# Designing a minibinder against a bacterial tRNA methyltransferase

The target is a bacterial tRNA (guanine-N(1)-)-methyltransferase, an enzyme that methylates a guanine in transfer RNA. The site combines helices and loops, with nonpolar patches, exposed backbone and several charged side chains.

Target sequence: MRIDILTLFPEFFASPLSCGLLGKAAEKGIVNIATLNIRDFSSDGYVDDAPFGGGSGMVMEIEPVYKAARSVMKENSKVIILSPSGERFCQKTALELSASEHLILICGRYEGIDARTSSVLGAREISIGDFILSGGEAAALSLIEAVARVLPGFLGNPESLKEESFNDGDLEYPHYTRPADFMGYKVPEVLLSGNHGLIKKYRESQKRKVKL

Starting binder, 93 residues: GEEDALEILEDAMAQLEKYVPKEEIEELVRRMMENIEEARKLKEEFAKYVAEEIAKRVKDPEEREINILRARVALKGILQAVRQLHEIEKARQ

Computed backbone of the complex, before any changes:
């Protein structure tokens, strides 16, 4: 899967993309992730301007963003704008995007990108939650992990997903490990009982439903 | 490398085996390897077959859609792995 990240801060991604399972997935060719500096697509080095109609702050100009996206866009590309006003990201959206061959992720500044950008590029606006960030870069990392995590070979062990087969809306039950008693905080006795029927029943009672 | 492509392939095939017989998946991979130019078309045809099998077994529309998406992700992984293996074999010749 190819992912191109359009950002003003490519250095934001230097460590997270090379670490852990995501770094290993890149080495395996499961994902191929690159950053493009939006500033490199500005003719005069400026990427923001004062908003039409007044207001405080600055707005990212459409032309550098458009040129950066067009430089990597293909017929099968999915263009995503990370925005607090976008549709809420969820596990179902991660699965939809994971079925794509190419993602283009546009990281905006807080004030936003020129509102025509989504229409001109056919982009989806996606939010990772009801909170404000300094830019889209942290949201892009969250989206990348959720998308990459479902790709074959990422986890290295398909058995870790088998309990989620036809009940993909469920969060896992709480997990416990040694010690059985930590400073008076005890593992539920049913999990220590060796009674697999009771353990299964207890674990099912502890799951929470979540919409995918 | 080749080991990584085989790992991806095995994981993707195991994910599809939840929906369709292993023998059908093995036949798909064999056909893709024999004619790499047709591999995308074979993937798309097989995706329709898997979607039909899921629709027969899964009644809830939301659950059905999720399983179809998972099958599509697995098929994409198969195509990717087959293409990687093909390029490795081509480079050895």
């Amino acid at each position: 899967m190819r992912i191109d990240i359009l950002t003003l801060f490519p250095e934001f991604f230097a460590s997270p993309l090379s670490c852990g399972l995501l770094g290993k997935a890149a080495e395996k060719g499961i994902v191929n992730i690159a950053t493009l500096n939006i500033r490199d697509f500005s003719s005069d080095g400026y990427v923001d301007d004062a908003p039409f109609g007044g207001g405080s702050g600055m707005v990212m100009e459409i032309e550098p963003v458009y040129k950066a996206a067009r430089s990597v866009m293909k017929e099968n590309s999915k263009v995503i704008i990370l925005s607090p006003s976008g549709e809420r990201f969820c596990q179902k959206t991660a699965l939809e995007l994971s079925a794509s061959e190419h993602l283009i992720l546009i990281c905006g500044r807080y004030e936003g990108i020129d509102a025509r950008t989504s229409s001109v590029l056919g982009a989806r606006e996606i939010s990772i939650g009801d909170f404000i960030l300094s830019g889209g870069e942290a949201a892009a990392l969250s989206l990348i992990e959720a998308v990459a995590r479902v790709l074959p070979g990422f986890l290295g062990n398909p058995e870790s997903l088998k309990e989620e087969s036809f009940n993909d809306g469920d969060l896992e039950y709480p997990h416990y490990t040694r010690p059985a008693d930590f400073m008076g905080y005890k593992v539920p006795e049913v999990l220590l009982s060796g009674n697999h029927g009771l353990i299964k029943k207890y674990r099912e009672s502890q799951k929470r439903k979540v919409k995918l | 490398g080749e080991e990584d492509a085989l790992e991806i392939l095995e994981d993707a095939m195991a994910q599809l085996e939840k929906y369709v017989p292993k023998e059908e998946i093995e036949e798909l991979v064999r056909r893709m390897m024999e004619n790499i130019e047709e591999a995308r078309k074979l993937k798309e045809e097989f995706a329709k077959y898997v979607a039909e099998e899921i629709a027969k077994r899964v009644k809830d529309p939301e659950e059905r859609e999720i399983n179809i998406l998972r099958a599509r992700v697995a098929l994409k992984g198969i195509l990717q792995a087959v293409r990687q293996l093909h390029e490795i074999e081509k480079a050895r010749q």

At the start, the binder's first helix lies against target Lys28, Ile30 and Pro152, while its fourth runs along target Lys92 to Glu101. All structures and binding outcomes here are computed, with no affinity measurements behind them. Each design mutates the current lead, the best design so far.

## Gln80 to Thr

What does a shorter polar side chain do here in the fourth helix?

It is predicted to boost binding, and this design becomes the current lead. Gln80 hydrogen bonds to the backbone of target Gly29, which Thr only grazes, and binder Ile66 loses contact with target Lys92 and Leu95. These losses do not explain the gain.

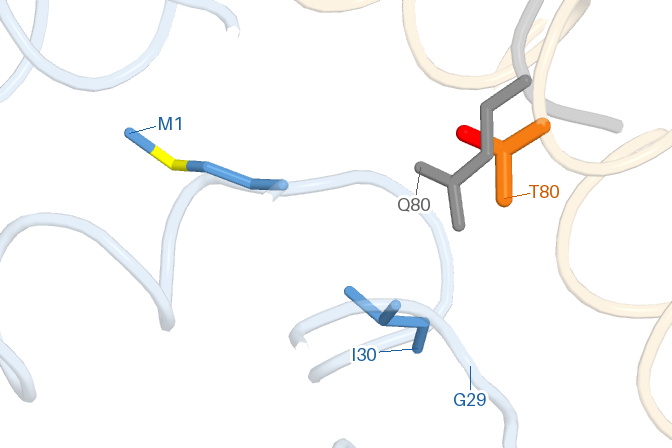
Gln80 (gray) to Thr (orange), with target Met1, Gly29 and Ile30 (blue). Each close-up shows one of several predicted models, with close polar atoms joined by dashes; the discussion ignores those that don't recur across predictions.

## Leu69 to Phe and Ala74 to Tyr

How does the fourth helix fare with two new aromatic rings?

The design is predicted to bind far more weakly, so both are dropped. Leu69 rests against target Leu95 and Glu96, and Ala74 just reaches target Pro152, but the mutant cannot be placed reliably. Crowding is plausible, though neither mutation can be singled out.

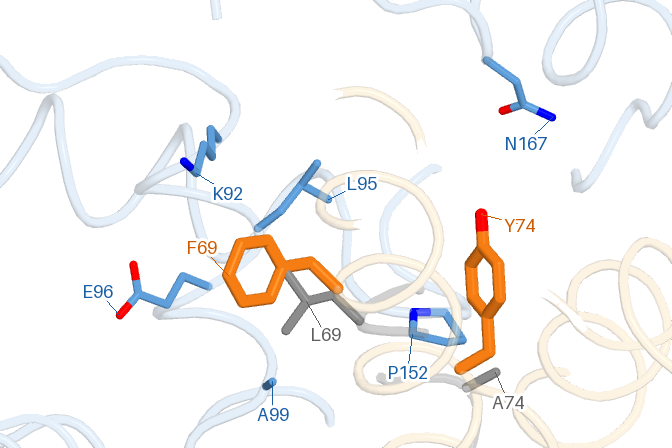
Leu69 to Phe and Ala74 to Tyr, with target Leu95, Glu96 and Pro152.

## Glu65 to Tyr

What if a ring replaces this fourth-helix acid?

Predicted binding is about the same, and Glu65 stays. Glu forms a salt bridge with target Lys92 but sits near the like-charged target Glu96. Tyr touches both and hydrogen bonds to Glu96, while binder Glu62 takes over the bridge, apparently an even trade.

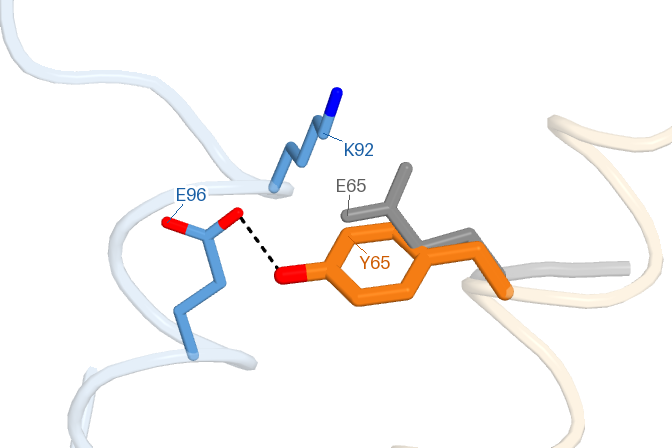
Glu65 to Tyr, with target Lys92 and Glu96.

## Gln15 to Arg

How does a long, positive side chain suit this first-helix position?

The design is predicted to bind more tightly and becomes the current lead. Gln15 leans on target Leu161. Arg keeps that contact, reaches target Pro152 and hydrogen bonds to the backbone of target Val150. Its length and hydrogen bond donors probably suit this loop.

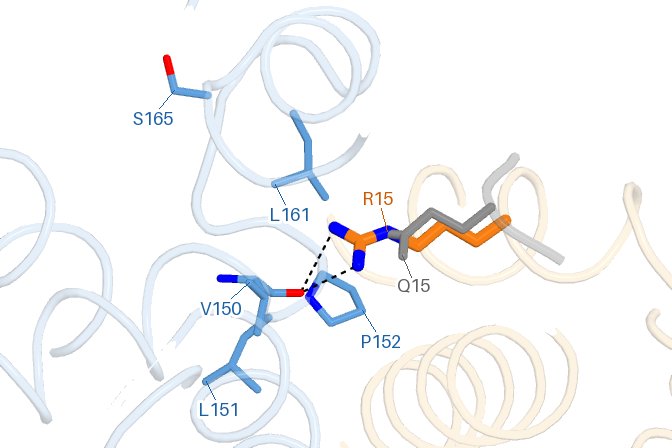
Gln15 to Arg, with target Val150, Pro152 and Leu161.

## Asp11 to Phe

What follows when an acid one turn away becomes aromatic?

This mutation is predicted to diminish binding and is discarded. Asp11 touches target Pro152 and hydrogen bonds to the backbone of target Gly153. Phe spreads as far as target Pro158 and Leu161 but cannot make that bond, and binder Lys76 loses its bond to target Ser100. Wider contact seemingly fails to repay the lost hydrogen bonds.

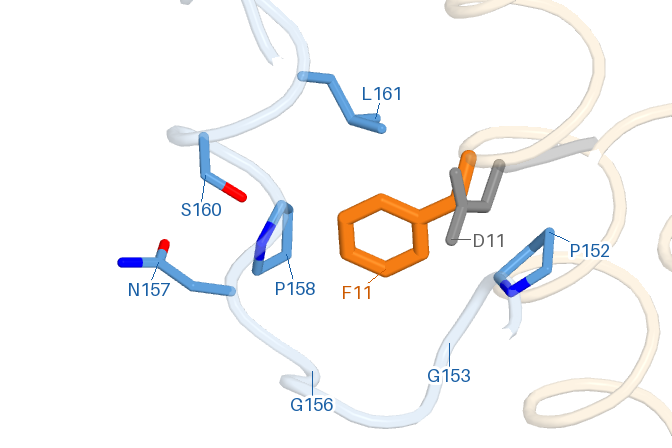
Asp11 to Phe, with target Pro152, Gly153, Pro158 and Leu161.

## Glu7 to Asp and Arg15 to Gln

What happens when two first-helix side chains are shortened?

The design is predicted to bind more weakly, so the current lead stands. Asp7 lacks the salt bridge Glu makes to target Lys28, and Gln15 gives up the bond to target Val150. The earlier comparison at position 15 suggests that losing Arg matters, but Asp7's share is unknown.

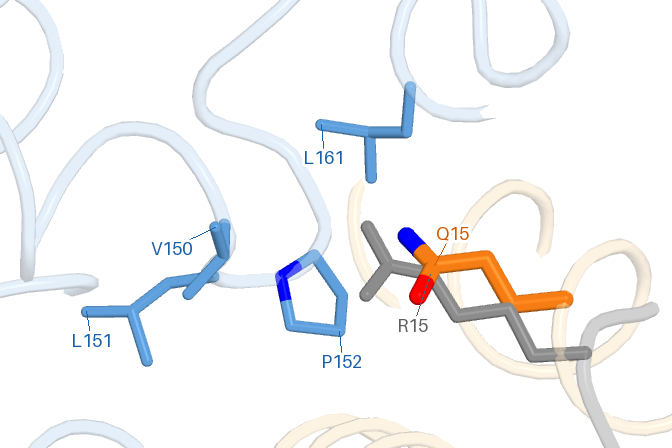
Arg15 to Gln, with target Val150, Pro152 and Leu161.

## Arg72 to Lys and Lys76 to Asn

How do two smaller side chains fare in the fourth helix?

Together they are predicted to boost binding, and both join the current lead. Lys72 settles against target Ala99, which Arg only brushes. Asn76 trades Lys's hydrogen bonds to the target backbone at Ser98 and Ser100 for one at Ala99, and binder Val73 gains target Val150. The helix may fit more snugly, but the credit cannot be divided.

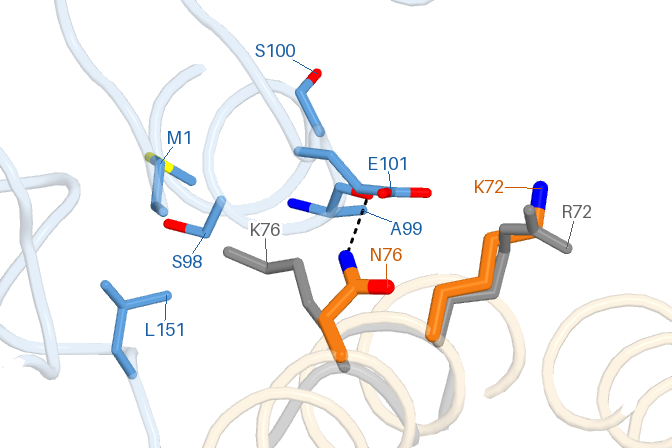
Arg72 to Lys and Lys76 to Asn, with target Ser98, Ala99 and Ser100.

## Asn76 to Arg

What if binder position 76 becomes long and positive again?

Arg is predicted to diminish binding, so Asn stays. The hydrogen bond moves along the target backbone from Ala99 to Ser100. Arg also lies against target Glu101, which loses its salt bridge with binder Lys43. Disturbing these existing contacts may be the cost.

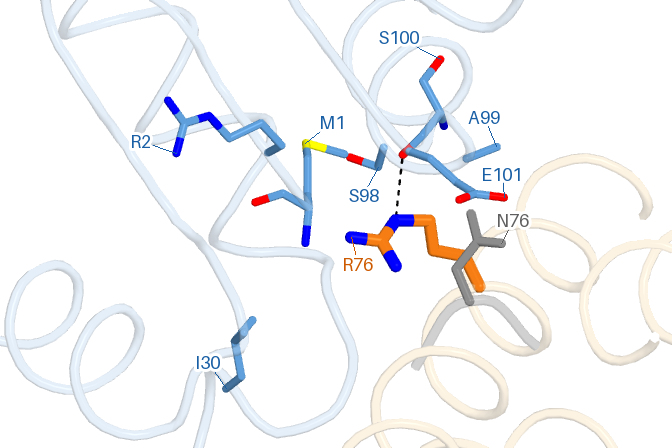
Asn76 to Arg, with target Ala99, Ser100 and Glu101.

## Lys18 to Glu

What does reversing this first-helix charge do?

It leaves predicted binding essentially unchanged and is not adopted. Lys18 forms a salt bridge with target Glu164, whereas Glu finds no lasting partner. The bridge seems to contribute little, as is common for ion pairs exposed to water.

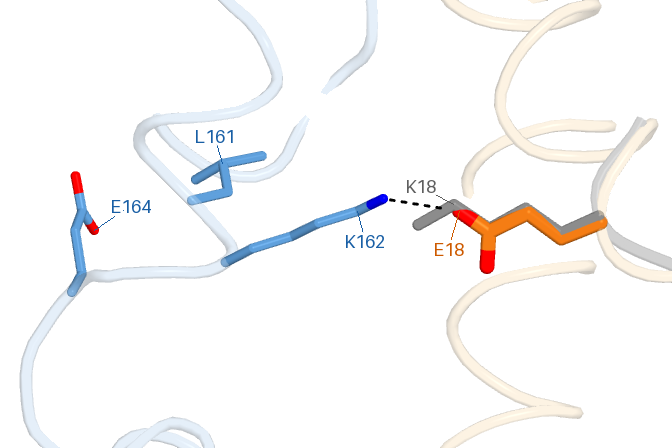
Lys18 to Glu, with target Leu161, Lys162 and Glu164.

## Asp11 to Glu

How does a longer acid do at binder position 11?

The design is predicted to bind about as tightly, and Asp remains. Glu preserves the contact with target Pro152 and the bond to target Gly153 while reaching target Pro158. Alongside the Phe result, this suggests that the hydrogen bond matters more than added surface.

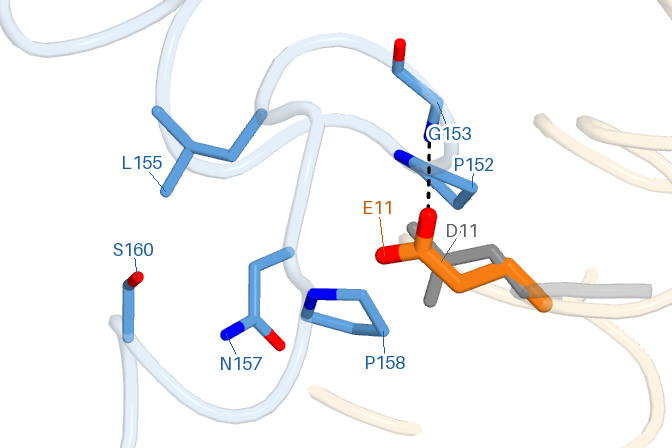
Asp11 to Glu, with target Pro152, Gly153 and Pro158.

## Arg15 to Trp and Lys18 to Glu

What comes of pairing a large ring with the first-helix charge reversal?

The pair is predicted to diminish binding and is dropped. Trp15 covers target Pro152 and Leu161 but lacks Arg's bond to target Val150, which also loses contact with binder Val73. Glu18 again forfeits the bridge to target Glu164. Since Glu18 alone changes little, Trp is the likelier cause.

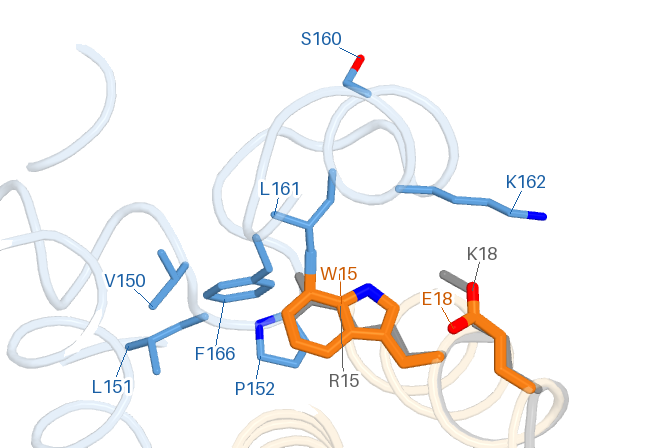
Arg15 to Trp and Lys18 to Glu, with target Val150, Pro152, Leu161 and Lys162.

## Arg70 to Asn

What if this fourth-helix residue becomes short and neutral?

Predicted binding holds steady, and the current lead is retained. Asn touches target Leu95 as Arg does, and binder Val73 picks up target Pro152. A charge appears unnecessary here.

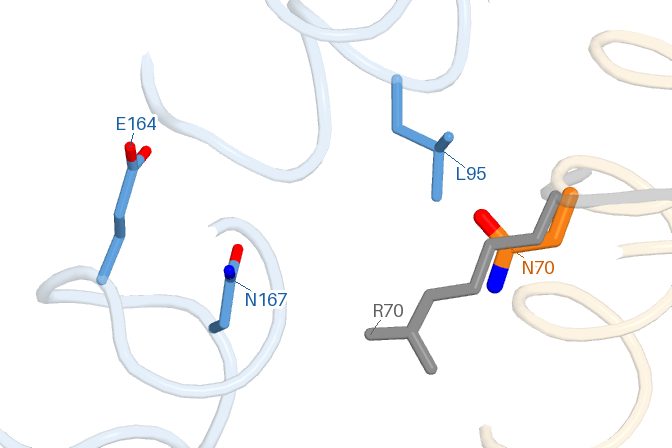
Arg70 to Asn, with target Leu95, Glu164 and Asn167.

## Arg70 to Lys

How does a different positive residue compare at the same position?

Lys makes little difference to predicted binding, so Arg stays. All three side chains meet target Leu95, which suggests an undemanding contact.

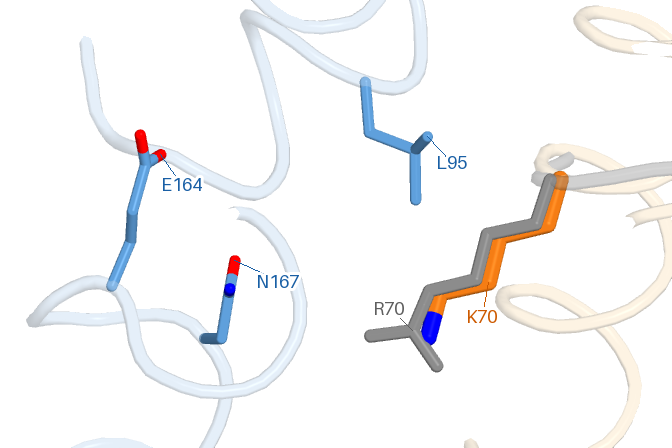
Arg70 to Lys, with target Leu95, Glu164 and Asn167.

## Thr80 to Val

What does swapping a hydroxyl for a methyl do at binder position 80?

The two designs are predicted to bind similarly, and Thr is kept. Both side chains merely skim target Met1 and Gly29, so the hydroxyl probably adds little.

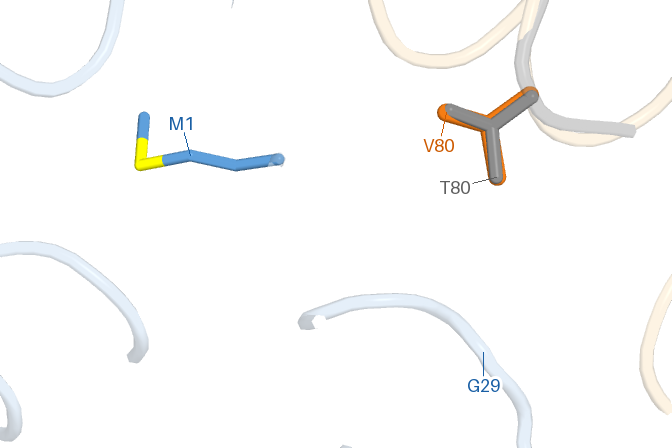
Thr80 to Val, with target Met1 and Gly29.

## Gly77 to Met

What happens when this fourth-helix glycine gains a long, nonpolar side chain?

The design is predicted to bind more weakly and is set aside. Gly77 scarcely meets target Pro152. Met presses against target Ile30 and Pro152, while binder Ile8 loses Pro152 and binder Val73 loses target Val150. Met may wedge its neighbors away from the target.

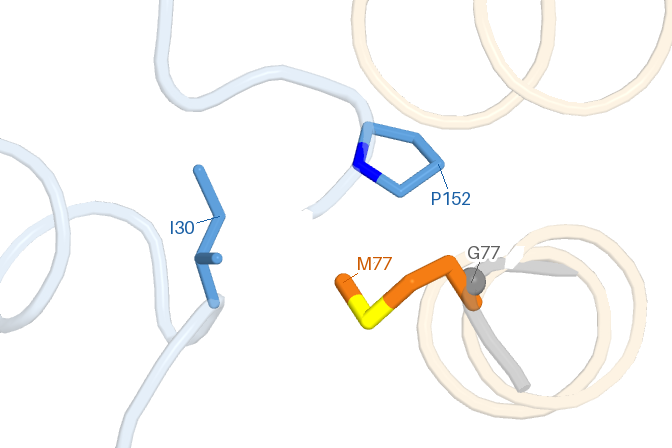
Gly77 to Met, with target Ile30 and Pro152.

## Leu69 to Lys

How does a positive charge fare at binder position 69?

It is predicted to diminish binding sharply, so Leu stays. Leu sits against target Leu95 and Glu96, whereas the mutant yields no trustworthy bound arrangement. Nonpolar packing here probably outweighs any attraction to the nearby acid.

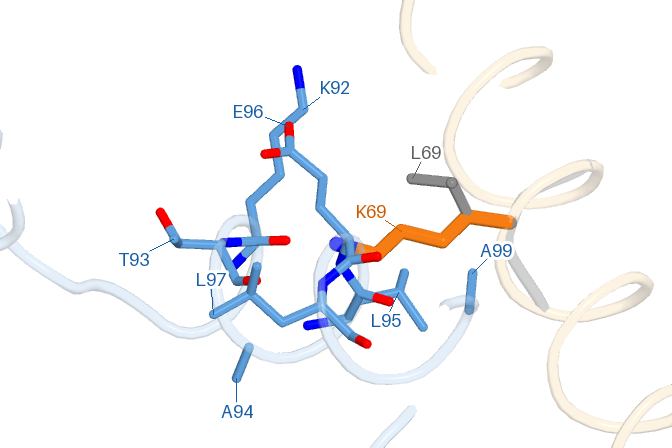
Leu69 to Lys, overlaid on the earlier design's pose, with target Leu95, Glu96 and Ala99.

## Arg40 to Glu

What does a charge reversal in the third helix do?

Predicted binding hardly moves, and Arg remains. A salt bridge with target Glu101 gives way to a pairing of like charges, but binder Glu44 no longer sits near that acid. The effects may offset each other.

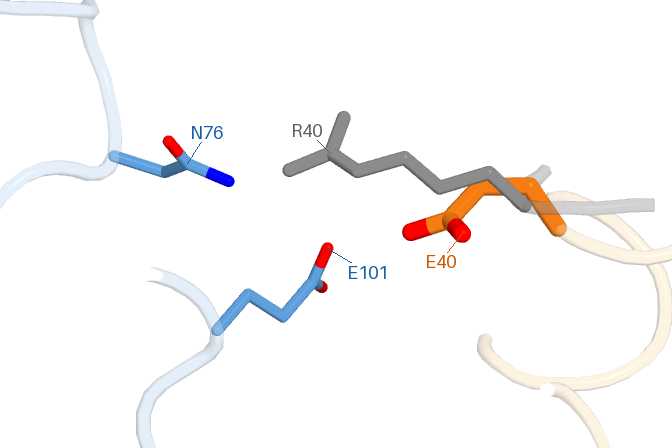
Arg40 to Glu, with the target's Asn76 and Glu101.

## The resulting design

The best design carries Gln80 to Thr, Gln15 to Arg, Arg72 to Lys and Lys76 to Asn. It is predicted to bind far more tightly than the start, with a confidently modelled interface.

Final sequence: GEEDALEILEDAMARLEKYVPKEEIEELVRRMMENIEEARKLKEEFAKYVAEEIAKRVKDPEEREINILRAKVALNGILTAVRQLHEIEKARQ

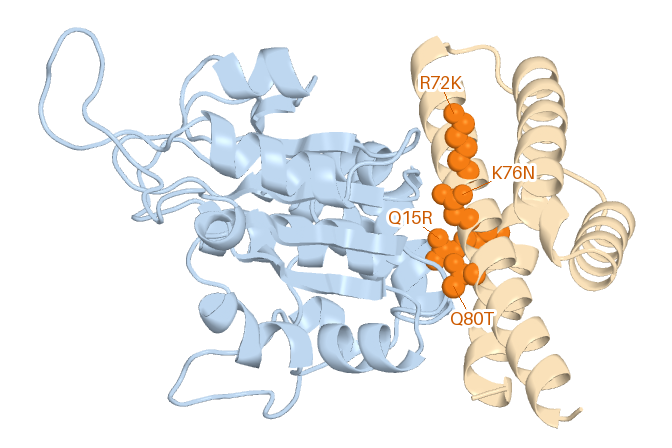
The final complex, with the target pale blue, the binder pale orange and the mutated side chains as orange spheres.

## What this target wants from a binder

In the binder's first helix, the predictions favor side chains that hydrogen bond to the backbone around target Pro152: Arg15 for target Val150, and Asp or Glu at 11 for target Gly153. Binder Ile8 and Ala12 supply nonpolar contact alongside them.

In the fourth helix, they favor Leu69 against target Leu95, with Val73 and the Lys72 and Asn76 pair around target Ala99. Position 77 does better as Gly than Met, and position 80 suits a compact Thr or Val. Binder positions 18, 40, 65 and 70 tolerate the replacements tried.

The predictions argue against aromatic rings at binder positions 11 and 15, Lys at 69, Arg at 76, and paired rings at 69 and 74. Extra contact appears to be a poor trade when it displaces backbone hydrogen bonds or existing packing.